# Design review: a minibinder against a DNA-binding response regulator

The target was a DNA-binding response regulator from a Verrucomicrobiota bacterium, or possibly one domain of it.

Target: MCAQAMKAGAVDFLPKPVRSKKLFDCVERALTRSTEQRRHAAEKNTARRLLDLITPREFEVMQLLITGMLNKQVGGALGITEKTVKCHRGHLMQKLGVTSVAELIGLVRKAQVPPPVRSPTKVA

Starting binder: SLIDEVREILRTSKDREEAYRRIVEEFRKYGYPTDDVKFIFKHYRNPKFVEGALIYLVEELENQ

The predicted pose of the binder on its target:
């Protein structure tokens, strides 16, 4: 009886539901794509739950900061003082556990958050 | 277009809750997911930011 030999090195003798290399590769690519889609969805959901820790005003400040606006420019866009922007900035960074605008950019990218400033008034 | 519908809904709705409900319904008519609409309305306070985020979202969905 060659049961051990079949386990160790006789894979070629076992029946397979897929016998062509082309069909086997197609199934493998589909499984890889499905796994990546689930991972991205989980990453998005995790990032979005973290963003639930901040207030809507802090969220709006964050979104303007990651476009490269200075605190004064953020204040002008929101109709609040630069001092108030600094307060919101400090609070949101503490709540999110981040120390830089670069970390905010990474978090927002993972969350796939639609930005509010790029094209607010396009004509269709 | 969905962008035209979004703008019209935002202009003609009496309050934020009506706007949200109507936009979700329009997304469903187009067969688009609505979780991002919910996220936008949860996190953006400023009506102009809501509009900008929704327009961006539609453009992204239509570009795949």
């Amino acid at each position: 009886m060659c049961a051990q030999a079949m386990k160790a090195g006789a894979v070629d003798f076992l029946p397979k539901p897929v016998r062509s290399k082309k069909l086997f590769d197609c199934v493998e690519r589909a499984l890889t794509r499905s796994t990546e889609q689930r991972r991205h969805a989980a990453e998005k959901n995790t990032a979005r739950r973290l963003l639930d820790l901040i207030t809507p005003r802090e969220f709006e400040v964050m979104q303007l900061l990651i476009t490269g606006m200075l605190n004064k420019q953020v204040g002008g866009a929101l109709g609040i003082t630069e001092k108030t922007v600094k307060c919101h900035r400090g609070h949101l960074m503490q709540k999110l556990g981040v120390t830089s605008v670069a970390e905010l950019i990474g978090l927002v990218r993972k969350a796939q958050v639609p930005p509010p400033v790029r094209s607010p008034t396009k004509v269709a | 277009s969905l962008i035209d519908e979004v703008r019209e809904i935002l202009r003609t709705s009496k309050d934020r809750e009506e706007a949200y409900r109507r936009i979700v319904e329009e997304f469903r008519k187009y067969g688009y997911p609505t979780d991002d609409v919910k996220f936008i309305f949860k996190h953006y306070r400023n009506p102009k930011f809501v509009e900008g985020a929704l327009i961006y979202l539609v453009e992204e969905l239509e570009n795949q």

All structures and outcomes here were computed, and none was confirmed by experiment.

## The loop between binder helices 3 and 4, and its neighbours

Trial 1 introduced p.Tyr44Ile+p.Arg45Pro into the binder. Tyr44 had touched target Phe59 and Pro116 and hydrogen-bonded to Gln63 and the Pro114 backbone; binder Arg45 had contacted target Pro56 and Glu60. The pair was predicted to hurt binding badly. No reliable pose emerged, perhaps because the ring was gone and proline constrained the loop.

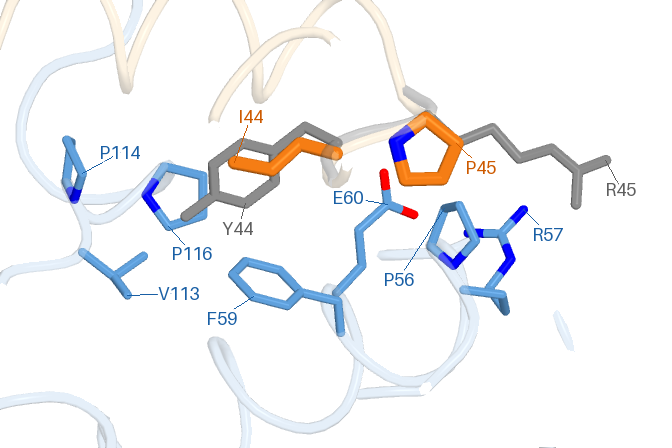
p.Tyr44Ile+p.Arg45Pro overlaid on the earlier pose, with old side chains gray, new ones orange and target residues, including Phe59 and Glu60, blue. Dashes in these pictures mark polar contacts in a single prediction; the text counts only contacts that most of the models share.

Trial 2 made p.His43Asn+p.Lys48Glu. His43 had hydrogen-bonded to target Asp52 and rested against Phe59, while binder Lys48 had grazed target Pro116. Modelling flagged a large possible affinity loss. The binder's placement became uncertain; asparagine may have been unable to bridge histidine's partners.

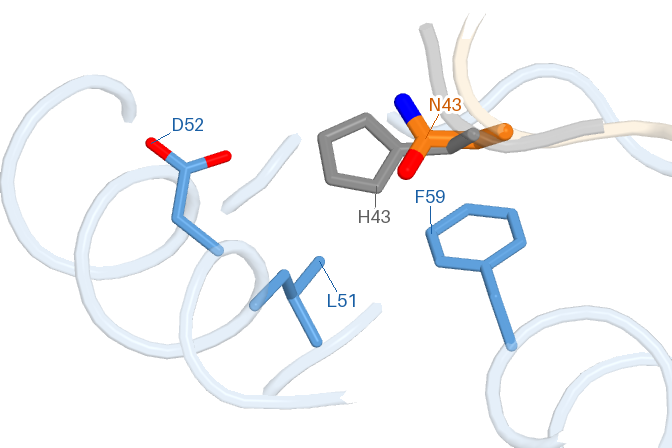
p.His43Asn beside target Leu51, Asp52 and Phe59.

Trial 3 tested p.Arg45Glu+p.Ala53Ser. Arg45 had met target Pro56 and Glu60, and Ala53 target Pro114. Predicted binding strength grew, making this the current lead. Glu45 kept arginine's contacts, and Ser53 hydrogen-bonded to the target's Pro114 backbone, while binder Tyr44 lost that bond and settled against target Glu60. A small hydroxyl plausibly suited this exposed backbone, though neither mutation was tested alone.

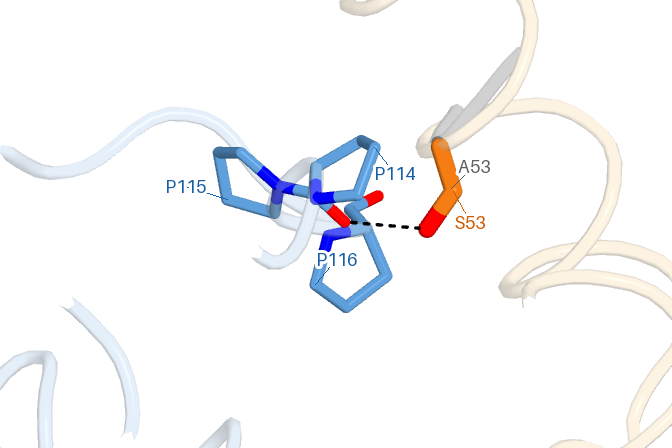
p.Ala53Ser beside target Pro114, Pro115 and Pro116.

Trial 4 made p.Lys38Ala+p.Phe49Leu. Lys38 had no lasting partner, whereas Phe49 had lain against target Glu60, Leu64, Leu78 and Pro116. Relative to the current lead, the pair was predicted to disfavor complex formation. Leu49 reached neither target leucine, suggesting a cost in hydrophobic contact.

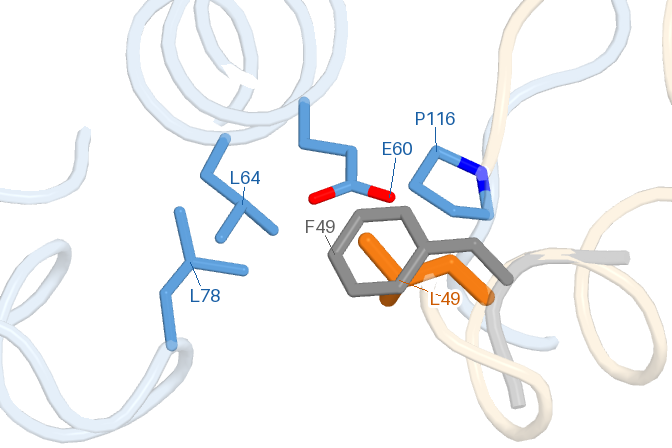
p.Phe49Leu with target Glu60, Leu64, Leu78 and Pro116.

## The binder helices flanking the loop

Trial 5 introduced p.Ile40Leu+p.Leu57Phe, where both old residues had touched target Pro114. When evaluated, the pair greatly hurt predicted binding. Phe57 kept that contact, but Leu40 only brushed target Val113, and binder Tyr44 lost target Pro116. The new shapes may have fitted the target's proline-rich loop poorly.

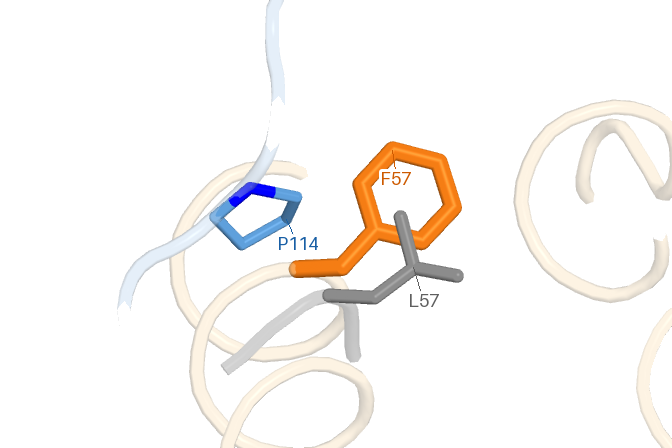
p.Leu57Phe beside target Pro114.

Trial 6 tested p.His43Tyr+p.Phe49Ala. His43 had engaged target Asp52 and Phe59, and Phe49 the patch around target Leu64. The prediction flagged a steep possible drop in affinity. No dependable complex was found; crowding at 43 and lost packing at 49 could each have contributed.

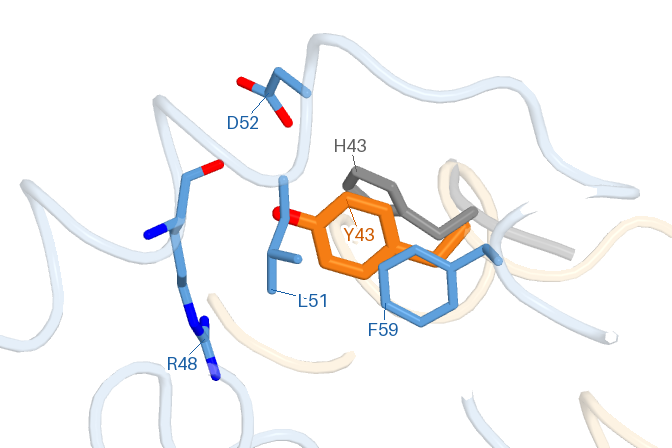
p.His43Tyr overlaid on the earlier pose near target Asp52 and Phe59.

Trial 7 made p.Asp36Arg+p.Asn46Gly. Asp36 had formed salt bridges with target Lys44 and Arg48, and Asn46 a backbone hydrogen bond to target Glu60. Computed binding strength shrank sharply, with no convincing pose. Arginine probably repelled the basic target residues, and glycine may have loosened the loop.

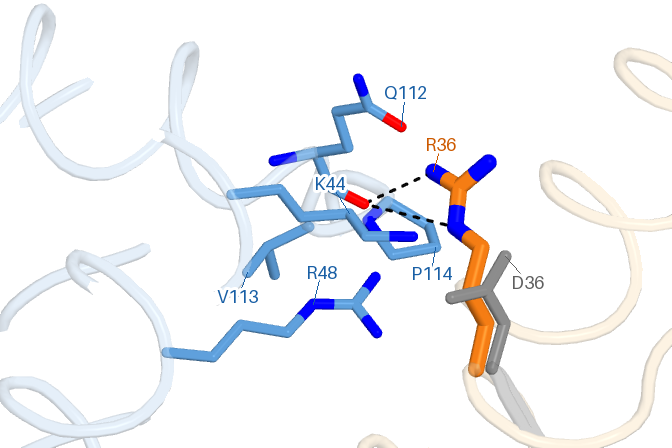
p.Asp36Arg near target Lys44 and Arg48.

Trial 8 combined p.His43Tyr+p.Ser53Ala, replacing the hydrogen-bond partners of target Asp52 and Pro114, respectively. Against the current lead, modelled complex formation seemed strongly disfavored, and the pose was unresolved. Since the starting design had accommodated Ala53, the bulky tyrosine was the likelier cause.

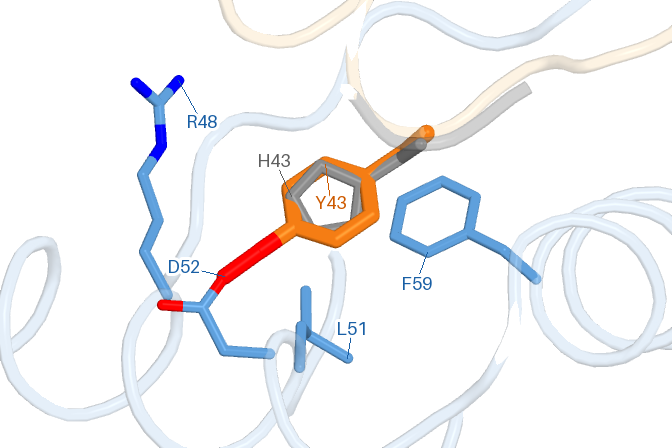
p.His43Tyr with target Arg48, Leu51, Asp52 and Phe59.

## Aromatic contacts and surrounding salt bridges

Trial 9 introduced p.Phe49His+p.Glu59Leu. Phe49 had covered the target's Leu64 patch, and Glu59 had paired with target Arg118. The mutations were predicted to hurt binding. His49 retained only target Pro116, the salt bridge vanished, and the binder loop lost its backbone bonds to target Glu60. Both mutations seemed to mismatch the polarity of their partners.

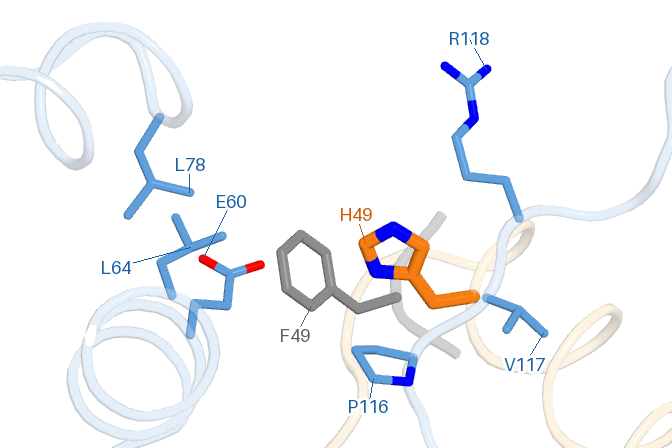
p.Phe49His near target Glu60, Leu64, Leu78 and Pro116.

Trial 10 tested p.Phe39Tyr+p.Ser53Val. Phe39 had nestled among target Arg48, Phe59 and Val113, and Ser53 had bonded to target Pro114. A major possible affinity loss was flagged in the prediction. No trustworthy pose remained; burying a hydroxyl at 39 or removing one at 53 might explain why.

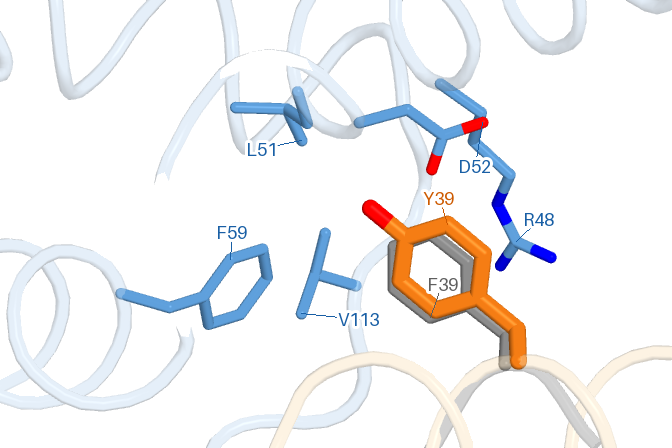
p.Phe39Tyr overlaid on the earlier pose among target Arg48, Phe59 and Val113.

Trial 11 made p.Tyr44Trp+p.Phe49Ala. Tyr44 had contacted target Phe59, Glu60, Gln63 and Pro116, and Phe49 the target's Leu64 patch. Expected binding strength shrank. Trp44 kept the packing without the Gln63 hydrogen bond, Ala49 scarcely reached target Pro116, and the loop's bonds to target Glu60 disappeared. Added contacts from binder Asp35 and Phe39 apparently did not compensate.

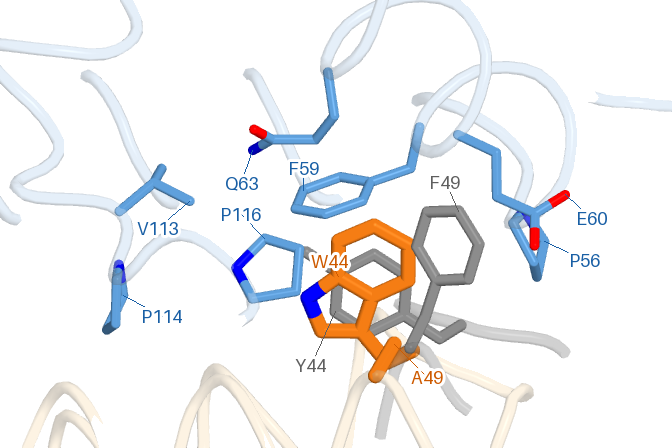
p.Tyr44Trp+p.Phe49Ala near target Phe59, Glu60, Gln63 and Pro116.

Trial 12 combined p.Asp35Asn+p.Phe49Trp. Asp35 had paired with target Lys44, and Phe49 had reached target Leu64 and Leu78. Compared with the current lead, the variant was predicted to disfavor the complex. Trp49 kept phenylalanine's partners and added target Gln63, but Asn35 only skimmed target Arg48, and binder Glu45 and Leu57 lost packing. The missing salt bridge or the larger ring could have been responsible.

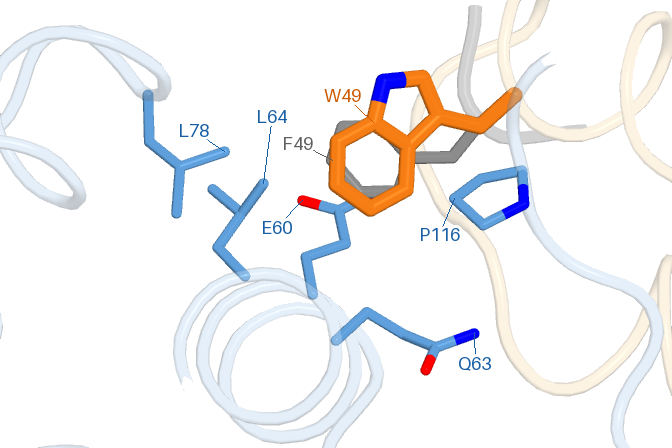
p.Phe49Trp near target Gln63, Leu64 and Leu78.

Trial 13 introduced p.Phe39Leu+p.Lys42Ile. Phe39 had touched target Arg48, Phe59 and Val113, and Lys42 had paired with target Asp52. Evaluation showed severe harm to predicted binding. Leu39 kept only Val113, Ile42 grazed target Pro56, and salt bridges to target Asp52 and Lys44 were lost. Helix 3 probably suffered in both packing and charge pairing.

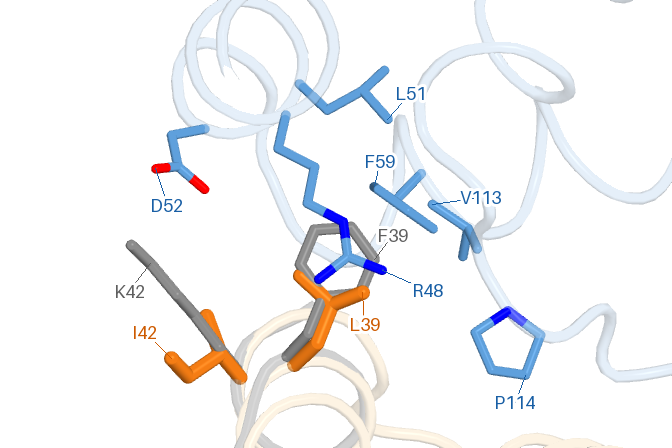
p.Phe39Leu+p.Lys42Ile near target Arg48, Asp52, Phe59 and Val113.

Trial 14 tested p.Lys42Pro+p.Tyr44Leu, replacing the salt-bridge partner of target Asp52 and the ring beside target Phe59 and Gln63. Modelling flagged a large possible fall in affinity. The binder could not be placed reliably; proline likely disrupted helix 3, and leucine could not supply tyrosine's hydrogen bond.

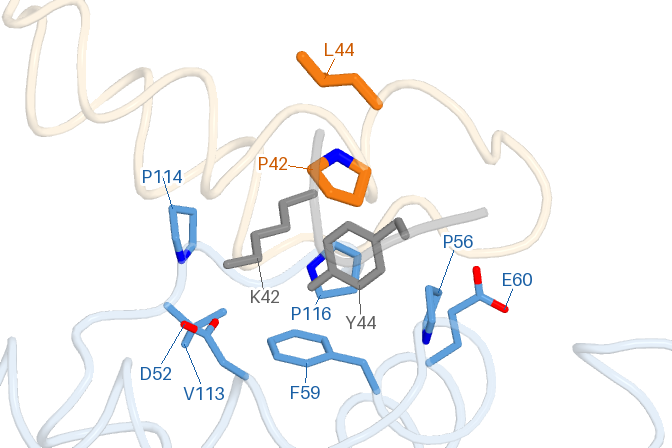
p.Lys42Pro+p.Tyr44Leu overlaid on the earlier pose near target Asp52 and Phe59.

## The target's proline-rich loop and the binder scaffold

Trial 15 made p.Phe49Leu+p.Ser53Val. Phe49 had spanned target Glu60, Leu64, Leu78 and Pro116, and Ser53 had bonded to target Pro114. Predicted binding strength fell steeply, leaving no credible pose. The milder loss with Leu49 in trial 4 suggested that valine, branched and lacking a hydroxyl, added to the damage.

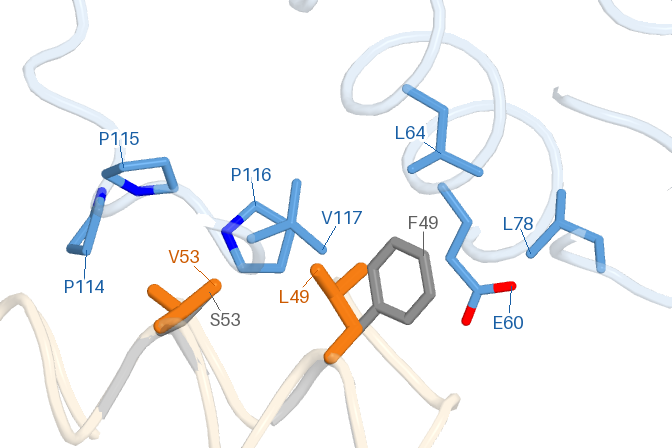
p.Phe49Leu+p.Ser53Val overlaid on the earlier pose near target Leu64, Leu78 and Pro114.

Trial 16 combined p.Ile40Tyr+p.Phe49Leu. Ile40 had touched target Pro114, and Phe49 the target's Leu64 patch. Relative to the current lead, the pair was predicted to favor complex formation, and both mutations were carried forward. Tyr40 covered target Val113 and Pro114, and binder Phe39 gained target Leu51, although binder Ser53 and Leu57 lost packing against Pro114. Leu49 again missed the target leucines, so the broad tyrosine ring was the likelier contributor, though no variant isolated it.

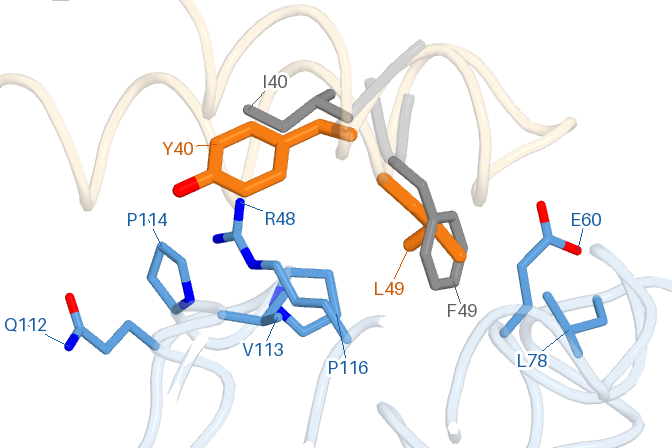
p.Ile40Tyr+p.Phe49Leu near target Glu60, Val113, Pro114 and Pro116.

Trial 17 introduced p.Arg16Lys+p.Tyr30Arg in helix 2, where neither residue had consistently touched the target. The pair was predicted to help binding and joined the current lead. Neither new residue made a lasting target contact, but binder Ser53 gained a hydrogen bond to the target's Pro115 backbone. The contacts did not explain how these mutations acted.

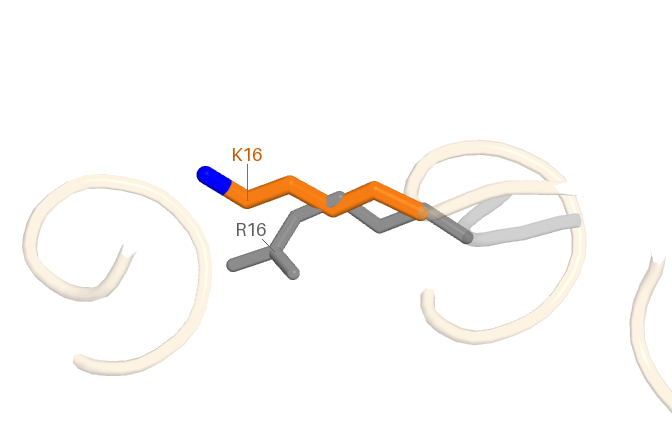
p.Arg16Lys, with no target residue close enough to draw.

## The interface as a whole

The best design came from trial 17 and carried p.Arg16Lys+p.Tyr30Arg+p.Ile40Tyr+p.Arg45Glu+p.Phe49Leu+p.Ala53Ser. Its predicted binding far exceeded that of the starting binder, and its interface was modelled with confidence.

Final binder: SLIDEVREILRTSKDKEEAYRRIVEEFRKRGYPTDDVKFYFKHYENPKLVEGSLIYLVEELENQ

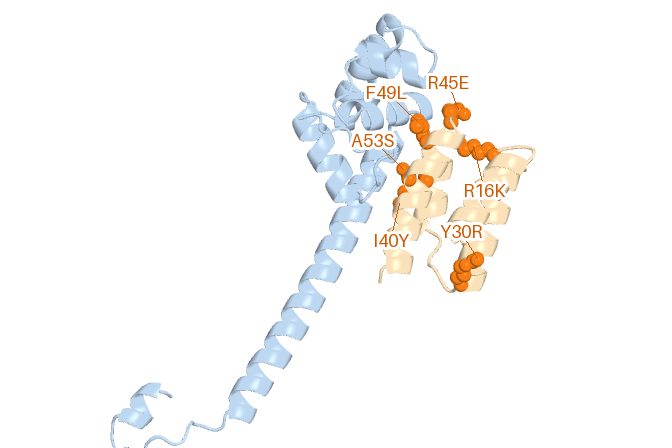
The final complex, with the target pale blue, the binder pale orange and side chains that differ from the start as orange spheres.

The predictions favored a binder with a core of rings: Phe39 against target Arg48, Leu51, Phe59 and Val113; His43 at target Asp52 and Phe59; and Tyr44 hydrogen-bonded to target Gln63. Around it they favored complementary charges, with acids at 35 and 36 facing target Lys44 and Arg48, lysine at 42 facing target Asp52, and glutamate at 59 facing target Arg118.

Along the target's proline-rich loop, the favored design placed Tyr40, the unmutated Tyr56 and a small hydrogen-bond donor at 53, while binder positions 45 and 46 kept backbone bonds to target Glu60. Position 49 appeared to suit phenylalanine or, alongside Tyr40, leucine.

The predictions argued against proline at 42 or 45, positive charge at 36, replacing the core rings, leucine at 40 and valine at 53. Because every trial changed two residues, these single-position preferences remained inferences.